The target is a crossover junction endodeoxyribonuclease, an enzyme of the kind that cuts four-way DNA junctions. Its site combines a helical face bearing small and hydrophobic side chains, the neighbouring strands, and the loops that run alongside them.

The target sequence is: MKRTLCFSGLPWPGVQLSQNGRSHWAKKAALTKNARKAAAYLCRSALDGPLPVLKAGTKLNVRLIVLPPDNRRRDESNMIERCKAYYDGIADALELDDCLFHHREQIWLEPKKPGNICIEIDWEEEE

The starting design, an 81-residue minibinder, is: MKKYLFYNYDVKIFDTYEELVEYAIENMGIDDPEEKKKFKEAMKKAEKAIESGEIFANGKVKGAPVMLTDEKTAYVYEIEE

All structures and binding outcomes here are computational estimates, and none has been measured. Each candidate is made from the best design so far, the baseline, and compared with it.

Scoring of Leu5Ala/Lys72His places its predicted binding far below the starting baseline. Leu5, on the binder's first strand, rests against target Tyr41, while loop residue Lys72 has no steady partner. The variant cannot be placed reliably on the target. Trimming a hydrophobic contact is a plausible cause, but the two mutations cannot be separated.

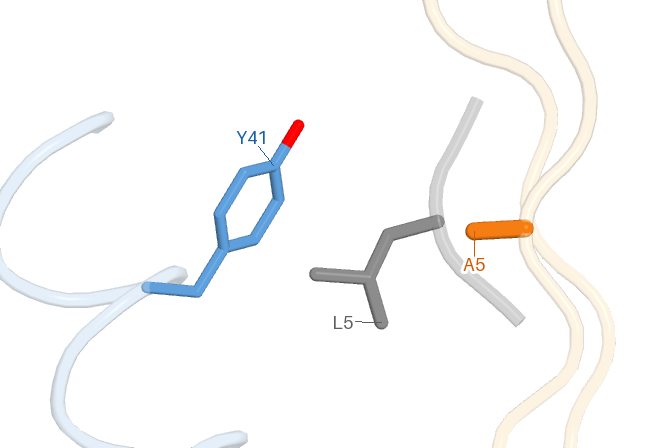
Leu5Ala beside target Tyr41, with the old side chain in gray, the new one in orange and the target in blue. These views use one predicted model apiece and draw its polar contacts as dashes; the text follows the consensus of the predictions, so the two can differ.

The Tyr7Leu variant is predicted to lose affinity for the target. Also on the first strand, Tyr7 lies against target Pro11, Asn34, Ala35 and Ala38, and with leucine no convincing binding mode emerges. The smaller side chain probably cannot span this surface as an aromatic ring does.

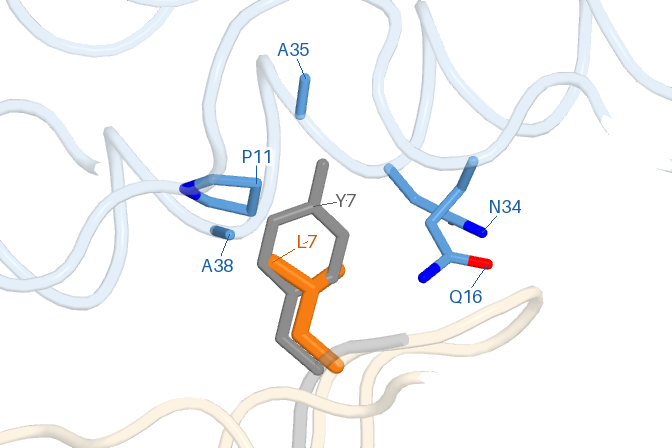
Tyr7Leu among target Pro11, Gln16, Asn34, Ala35 and Ala38.

The model suggests that Tyr9Asn/Val11Asp leaves affinity much lower than before. The binder's loop residue Tyr9 has a backbone hydrogen bond to target Asn34, and Val11, on the second strand, covers target Asn34, Lys37, Ala38 and Tyr41. The variant's placement is uncertain. Burying a carboxylate against that helix could be costly, though losing the tyrosine may also contribute.

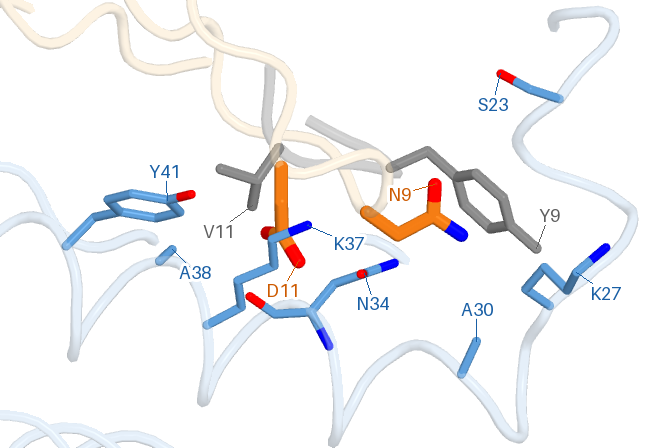
Tyr9Asn/Val11Asp laid onto the earlier design's pose, near target Ser23, Asn34, Lys37, Ala38 and Tyr41.

When Ile13Pro/Tyr75Ala is introduced, the modelled complex is far weaker. Ile13, on the binder's second strand, touches target Tyr41, and Tyr75, on its fourth, touches target Pro11. There is no dependable new arrangement to inspect, and either mutation could be responsible: proline tends to disrupt a strand, and alanine removes an entire ring.

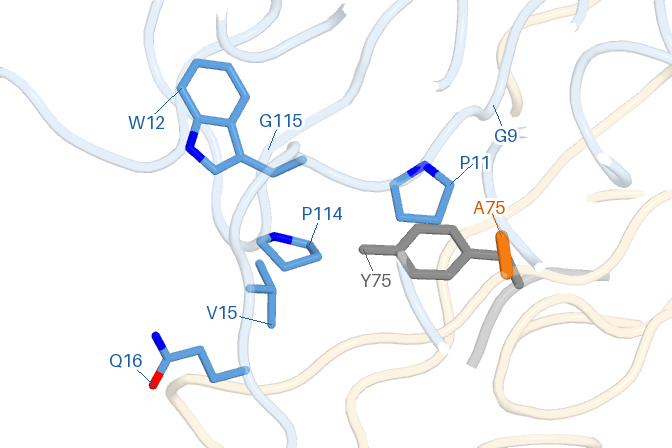
Tyr75Ala with target Pro11, Trp12, Val15, Pro114 and Gly115.

Carrying Tyr75Met, the binder is expected to bind worse than the baseline. The ring that meets target Pro11 is gone, and the complex becomes poorly defined. Aromatic faces stack well on proline, so a flexible hydrophobic chain seems an inadequate substitute.

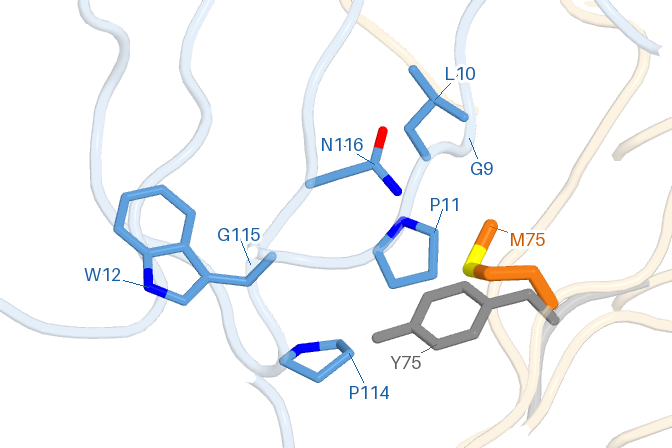
Tyr75Met near target Leu10, Pro11, Trp12, Gly115 and Asn116.

Phe56His falls far below the baseline in computed binding. Phe56 reaches from a binder loop to target Asn116, whereas the histidine variant finds no clear seat. Histidine keeps a ring but is smaller and more polar, which suggests that hydrophobic bulk matters here.

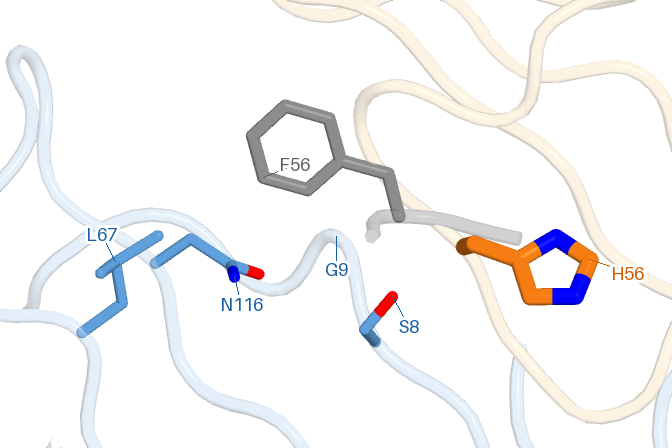
Phe56His with target Ser8, Gly9, Leu67 and Asn116.

The Ala57Ile variant is expected to lose affinity. Ala57, in the same binder loop, has no persistent target contact, and the variant's position is unresolved, so the contacts offer no explanation. A branched side chain might disturb the shape of the loop.

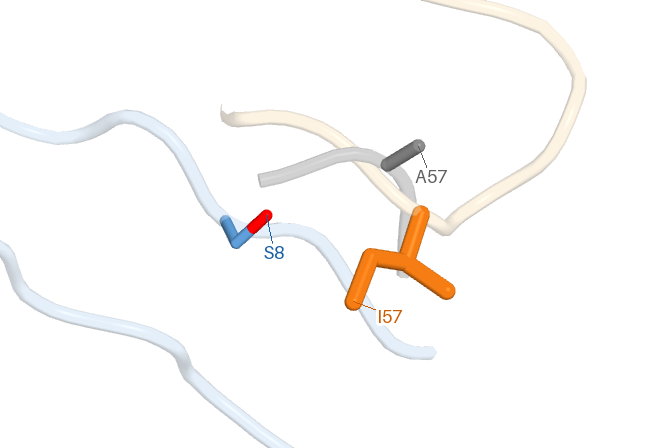
Ala57Ile beside target Ser8.

According to the model, Asn27Leu leaves affinity lower than before. Neither side chain at this position in the binder's first helix steadily touches the target. Elsewhere, binder Phe56 gains target Gly9 and binder Lys60 gains target Asp48, while binder Asn58, Pro65 and Met67 lose target Cys6, Pro114 and Lys113, respectively. The cost therefore looks indirect.

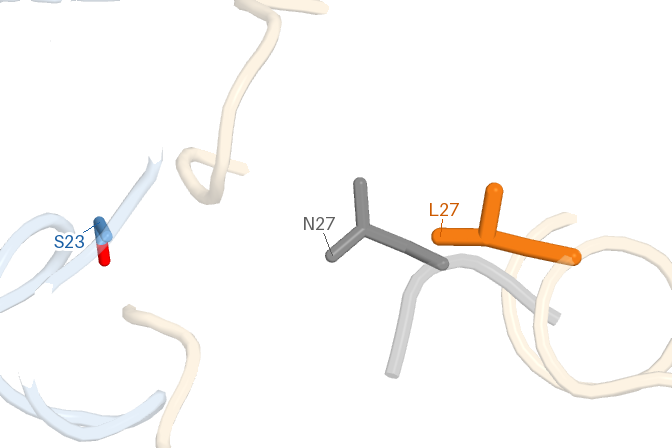
Asn27Leu near target Ser23.

With Thr73Ser introduced, the predicted complex is weaker. Thr73, on the binder's fourth strand, leans on target Pro114, and the serine variant has no reliable placement. The missing methyl group may matter for packing or for the strand itself, since threonine favors strands more than serine does.

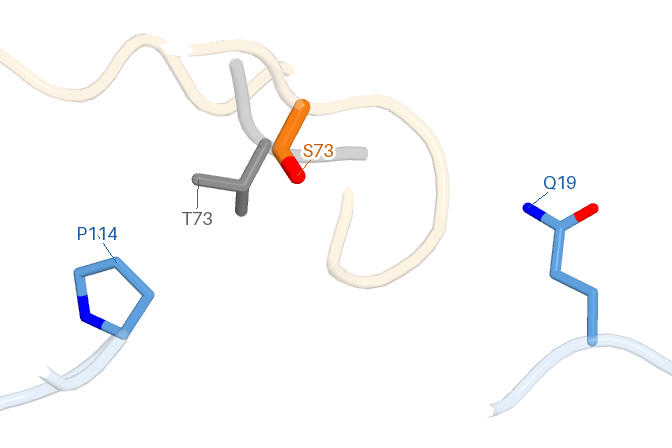
Thr73Ser with target Gln19 and Pro114.

Carrying Pro65Phe, the binder is predicted to bind much like the baseline. On the third strand, phenylalanine keeps proline's contact with target Pro114. Binder Tyr9 gains target Gln16, but binder Met67 and Asp70 lose their packing and salt bridge with target Lys113, and binder Thr73 leaves Pro114. The changes may roughly cancel, and the starting design remains the baseline.

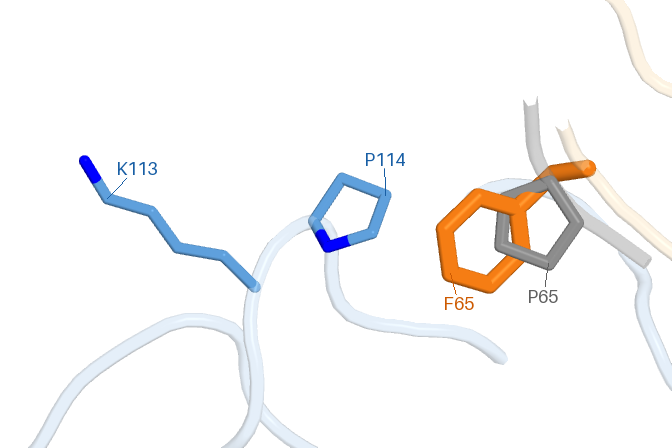
Pro65Phe beside target Lys113 and Pro114.

Scoring of Ala42Leu puts its predicted binding above the baseline. The position lies in the binder's second helix and has no steady target contact before or after. Binder Asp70 gains a backbone hydrogen bond to target Gln19, while binder Thr73 loses its packing against target Pro114. Leucine may improve the binder's internal packing, although the contacts do not establish that. Ala42Leu is carried forward.

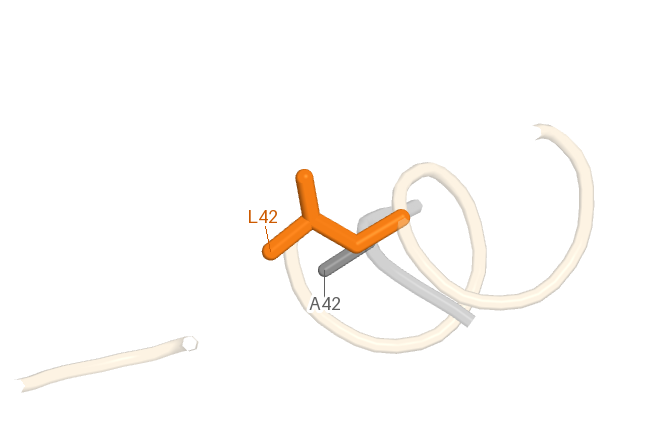
Ala42Leu, with no target residue close enough to be drawn.

The Tyr77Met variant is computed to lose affinity relative to this new baseline. On the binder's fourth strand, Tyr77 touches target Gly9 and Leu42 and hydrogen bonds to the Gly9 backbone. Methionine retains only Leu42, and its flexible chain may be costly to hold in place for so little contact.

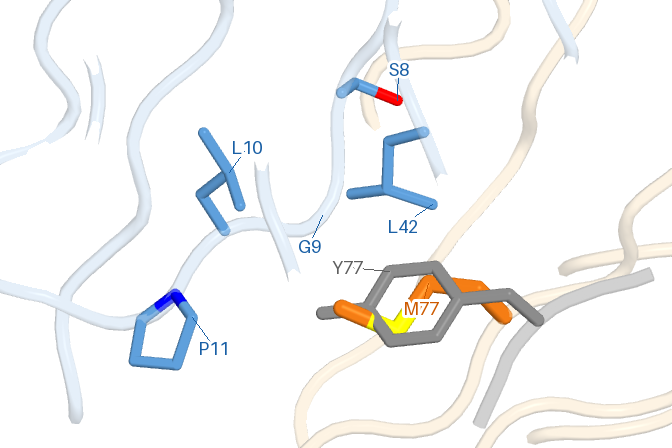
Tyr77Met among target Ser8, Gly9, Leu10, Pro11 and Leu42.

The model suggests that Tyr77Ser leaves affinity about where it was. Serine only grazes target Ser8, Gly9 and Leu42, but binder Phe56 gains target Cys118, binder Gly63 makes a backbone hydrogen bond to target Ser8, and binder Thr73 returns to target Pro114. A small residue perhaps lets neighbouring parts settle closer, offsetting the lost tyrosine. The mutation is not kept.

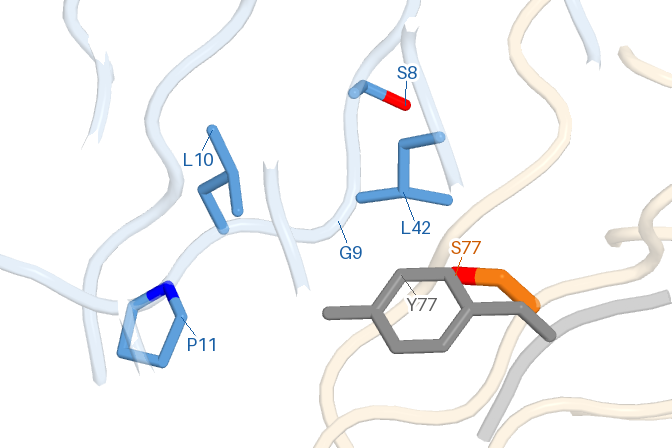
Tyr77Ser with target Ser8, Gly9, Leu10, Pro11 and Leu42.

When Val61Met is introduced, the complex is predicted to be much weaker. Val61, on the binder's third strand, fits among target Phe7, Leu42, Ser45 and Ala46, of which methionine keeps only Phe7 and Leu42. Hydrogen bonds from binder Tyr7, Asp70 and Glu80 to target Ala35, Gln19 and Ser45, respectively, also disappear. Such scattered losses suggest that the longer side chain shifts the whole interface.

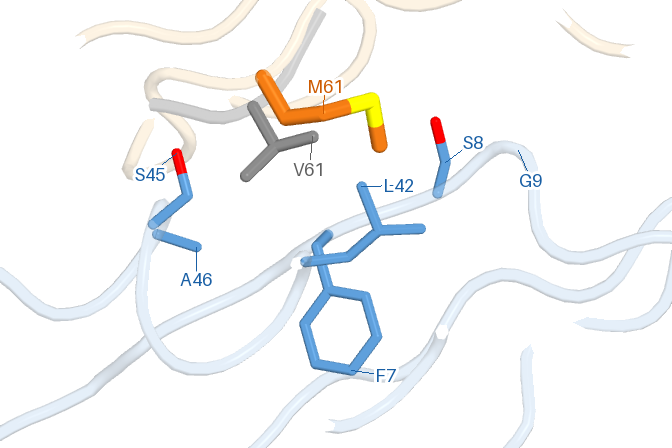
Val61Met among target Phe7, Leu42, Ser45 and Ala46.

Carrying Thr73Tyr, the binder is expected to bind far worse. In the current baseline, Thr73 hydrogen bonds to target Gln19. Tyrosine gives that up and merely brushes target Gln16 and Leu17, and binder Val11 loses target Ala38. Taken with the serine result, this points to a position suited to threonine's particular size and branching.

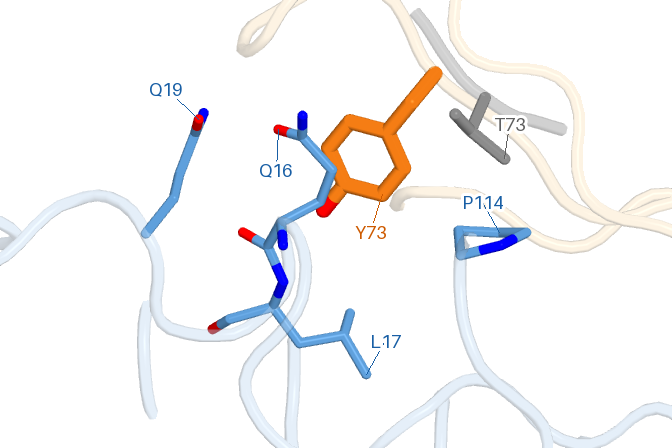
Thr73Tyr near target Gln16, Leu17, Gln19 and Pro114.

Glu71Gln comes out about level with the baseline in predicted binding. Both residues rest against target Gln19 from a binder loop, so the negative charge appears dispensable when the shape is preserved. The baseline keeps glutamate.

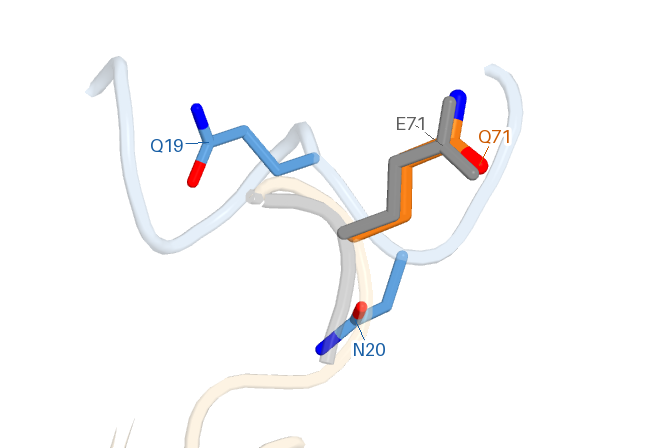
Glu71Gln beside target Gln19 and Asn20.

The Tyr7Trp/Glu78Leu variant is predicted to gain affinity. Tryptophan keeps target Pro11, Ala35 and Ala38 and adds Leu10, Leu42 and Tyr86, giving up Asn34 and the hydrogen bond to the Ala35 backbone. Binder position 78, on the fourth strand, has no steady contact in either form. Binder Asn58 gains packing on target Phe7 and hydrogen bonds with target Ser8, while binder Val11 loses target Lys37 and Tyr41, and binder Asp70 its bond to target Gln19. The larger ring plausibly fills a hydrophobic recess better, but its effect is not isolated from that of Glu78Leu. Both are carried forward.

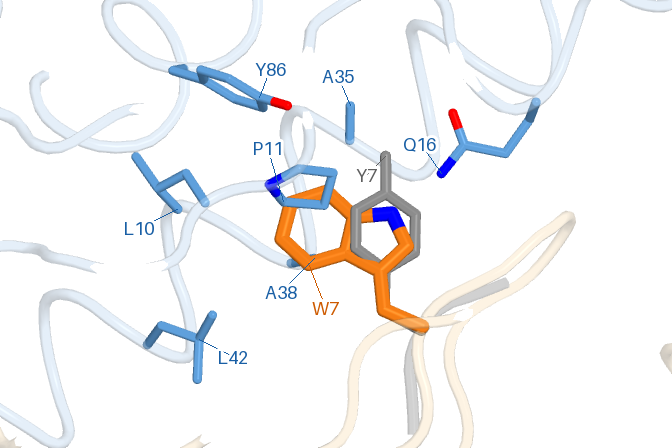
Tyr7Trp among target Leu10, Pro11, Ala35, Ala38, Leu42 and Tyr86.

The model suggests that Tyr77Ile leaves affinity higher than before. Isoleucine keeps target Leu42 and forgoes the hydrogen bond to target Gly9. Binder Tyr9, Ile55 and Phe56 gain target Gln19, Cys118 and Cys6, respectively, while binder Trp7, Val11 and Phe56 lose target Leu42, Asn34 and Gly9. Compact and well suited to a strand, isoleucine may offer some of the room that serine does with firmer packing than methionine, although those were tried before Tyr7Trp/Glu78Leu. Tyr77Ile joins the baseline.

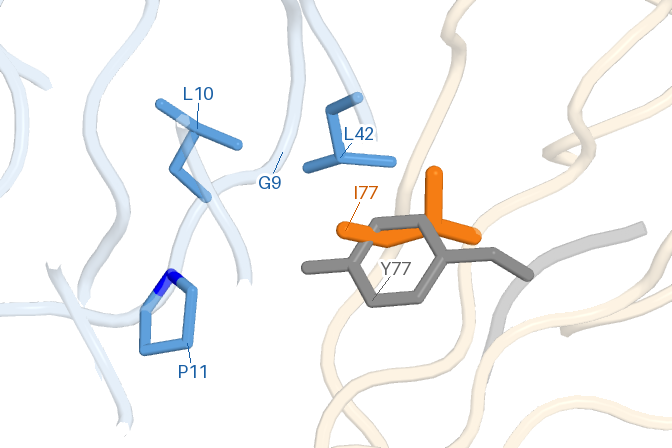
Tyr77Ile with target Gly9, Leu10, Pro11 and Leu42.

When Ala64Ser/Glu71Arg is introduced, the modelled complex is far weaker. Ala64, on the binder's third strand, just skims target Gly9, while binder Glu71 lies against target Asn20 and shares a main-chain hydrogen bond with it. The variant cannot be positioned with confidence. Since glutamine was tolerated at 71, losing the negative charge is an unlikely explanation alone. Arginine's length or positive charge could be responsible, as could the new hydroxyl at 64.

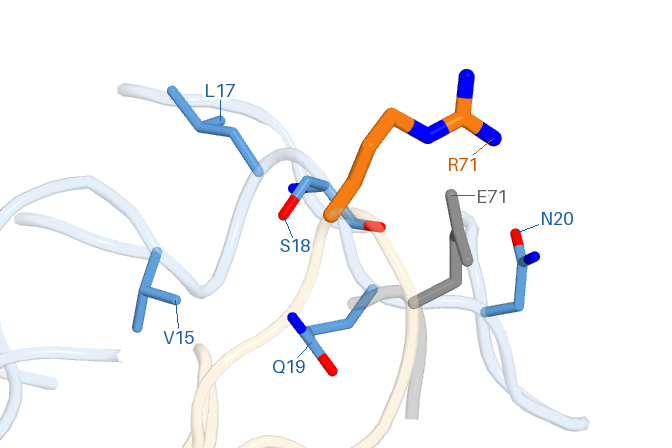
Glu71Arg laid onto the earlier design's pose, near target Val15, Leu17, Ser18, Gln19 and Asn20.

The best design overall carries Tyr7Trp/Ala42Leu/Tyr77Ile/Glu78Leu. It is predicted to bind far better than the start, and its interface is modelled with confidence.

Its sequence is: MKKYLFWNYDVKIFDTYEELVEYAIENMGIDDPEEKKKFKELMKKAEKAIESGEIFANGKVKGAPVMLTDEKTAYVILIEE

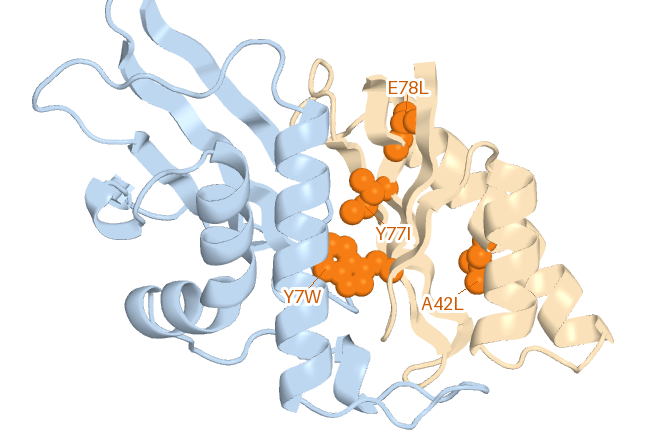
The whole final complex, with the target in pale blue, the binder in pale orange and the side chains that differ from the start as orange spheres.

Against this target, the predictions favor a largely hydrophobic sheet face with well-placed aromatic rings. Binder Trp7 sits against target Pro11, Ala35, Ala38 and Tyr86, with the caveat that its gain came together with Leu78. Binder Tyr75 covers target Leu10, Pro11, Val15 and Asn116 and hydrogen bonds to the backbones of Trp12 and Gly115. From its loop, binder Phe56 lays a nonpolar ring across the target's strands, around Phe7, Ile65 and Ile119.

Around target Leu42, compact branched side chains fare best: isoleucine at binder position 77 and valine at 61, whose backbone, like that of binder Gly63, pairs with target Ser8. Binder Leu5, Val11, Ile13 and Ile79 extend the hydrophobic cover over target Ala38, Tyr41 and Leu42. At the more polar edge, threonine is favored at binder position 73, beside target Gln19 and Pro114. The final model also has salt bridges from binder Glu26 and Asp31 to target Arg22 and from binder Asp70 to target Lys113, though no mutation tests them directly. Away from the interface, leucine is preferred to alanine at binder position 42.

The predictions disfavor flexible aliphatic replacements for the rings at binder positions 7 and 75, a polar ring at 56, methionine at 61 or 77, serine or tyrosine at 73, isoleucine at 57 and leucine at 27. With less certainty, because the mutations came in pairs, they also argue against trimming binder Leu5, placing a charge at 11 or proline at 13, and combining serine at 64 with arginine at 71.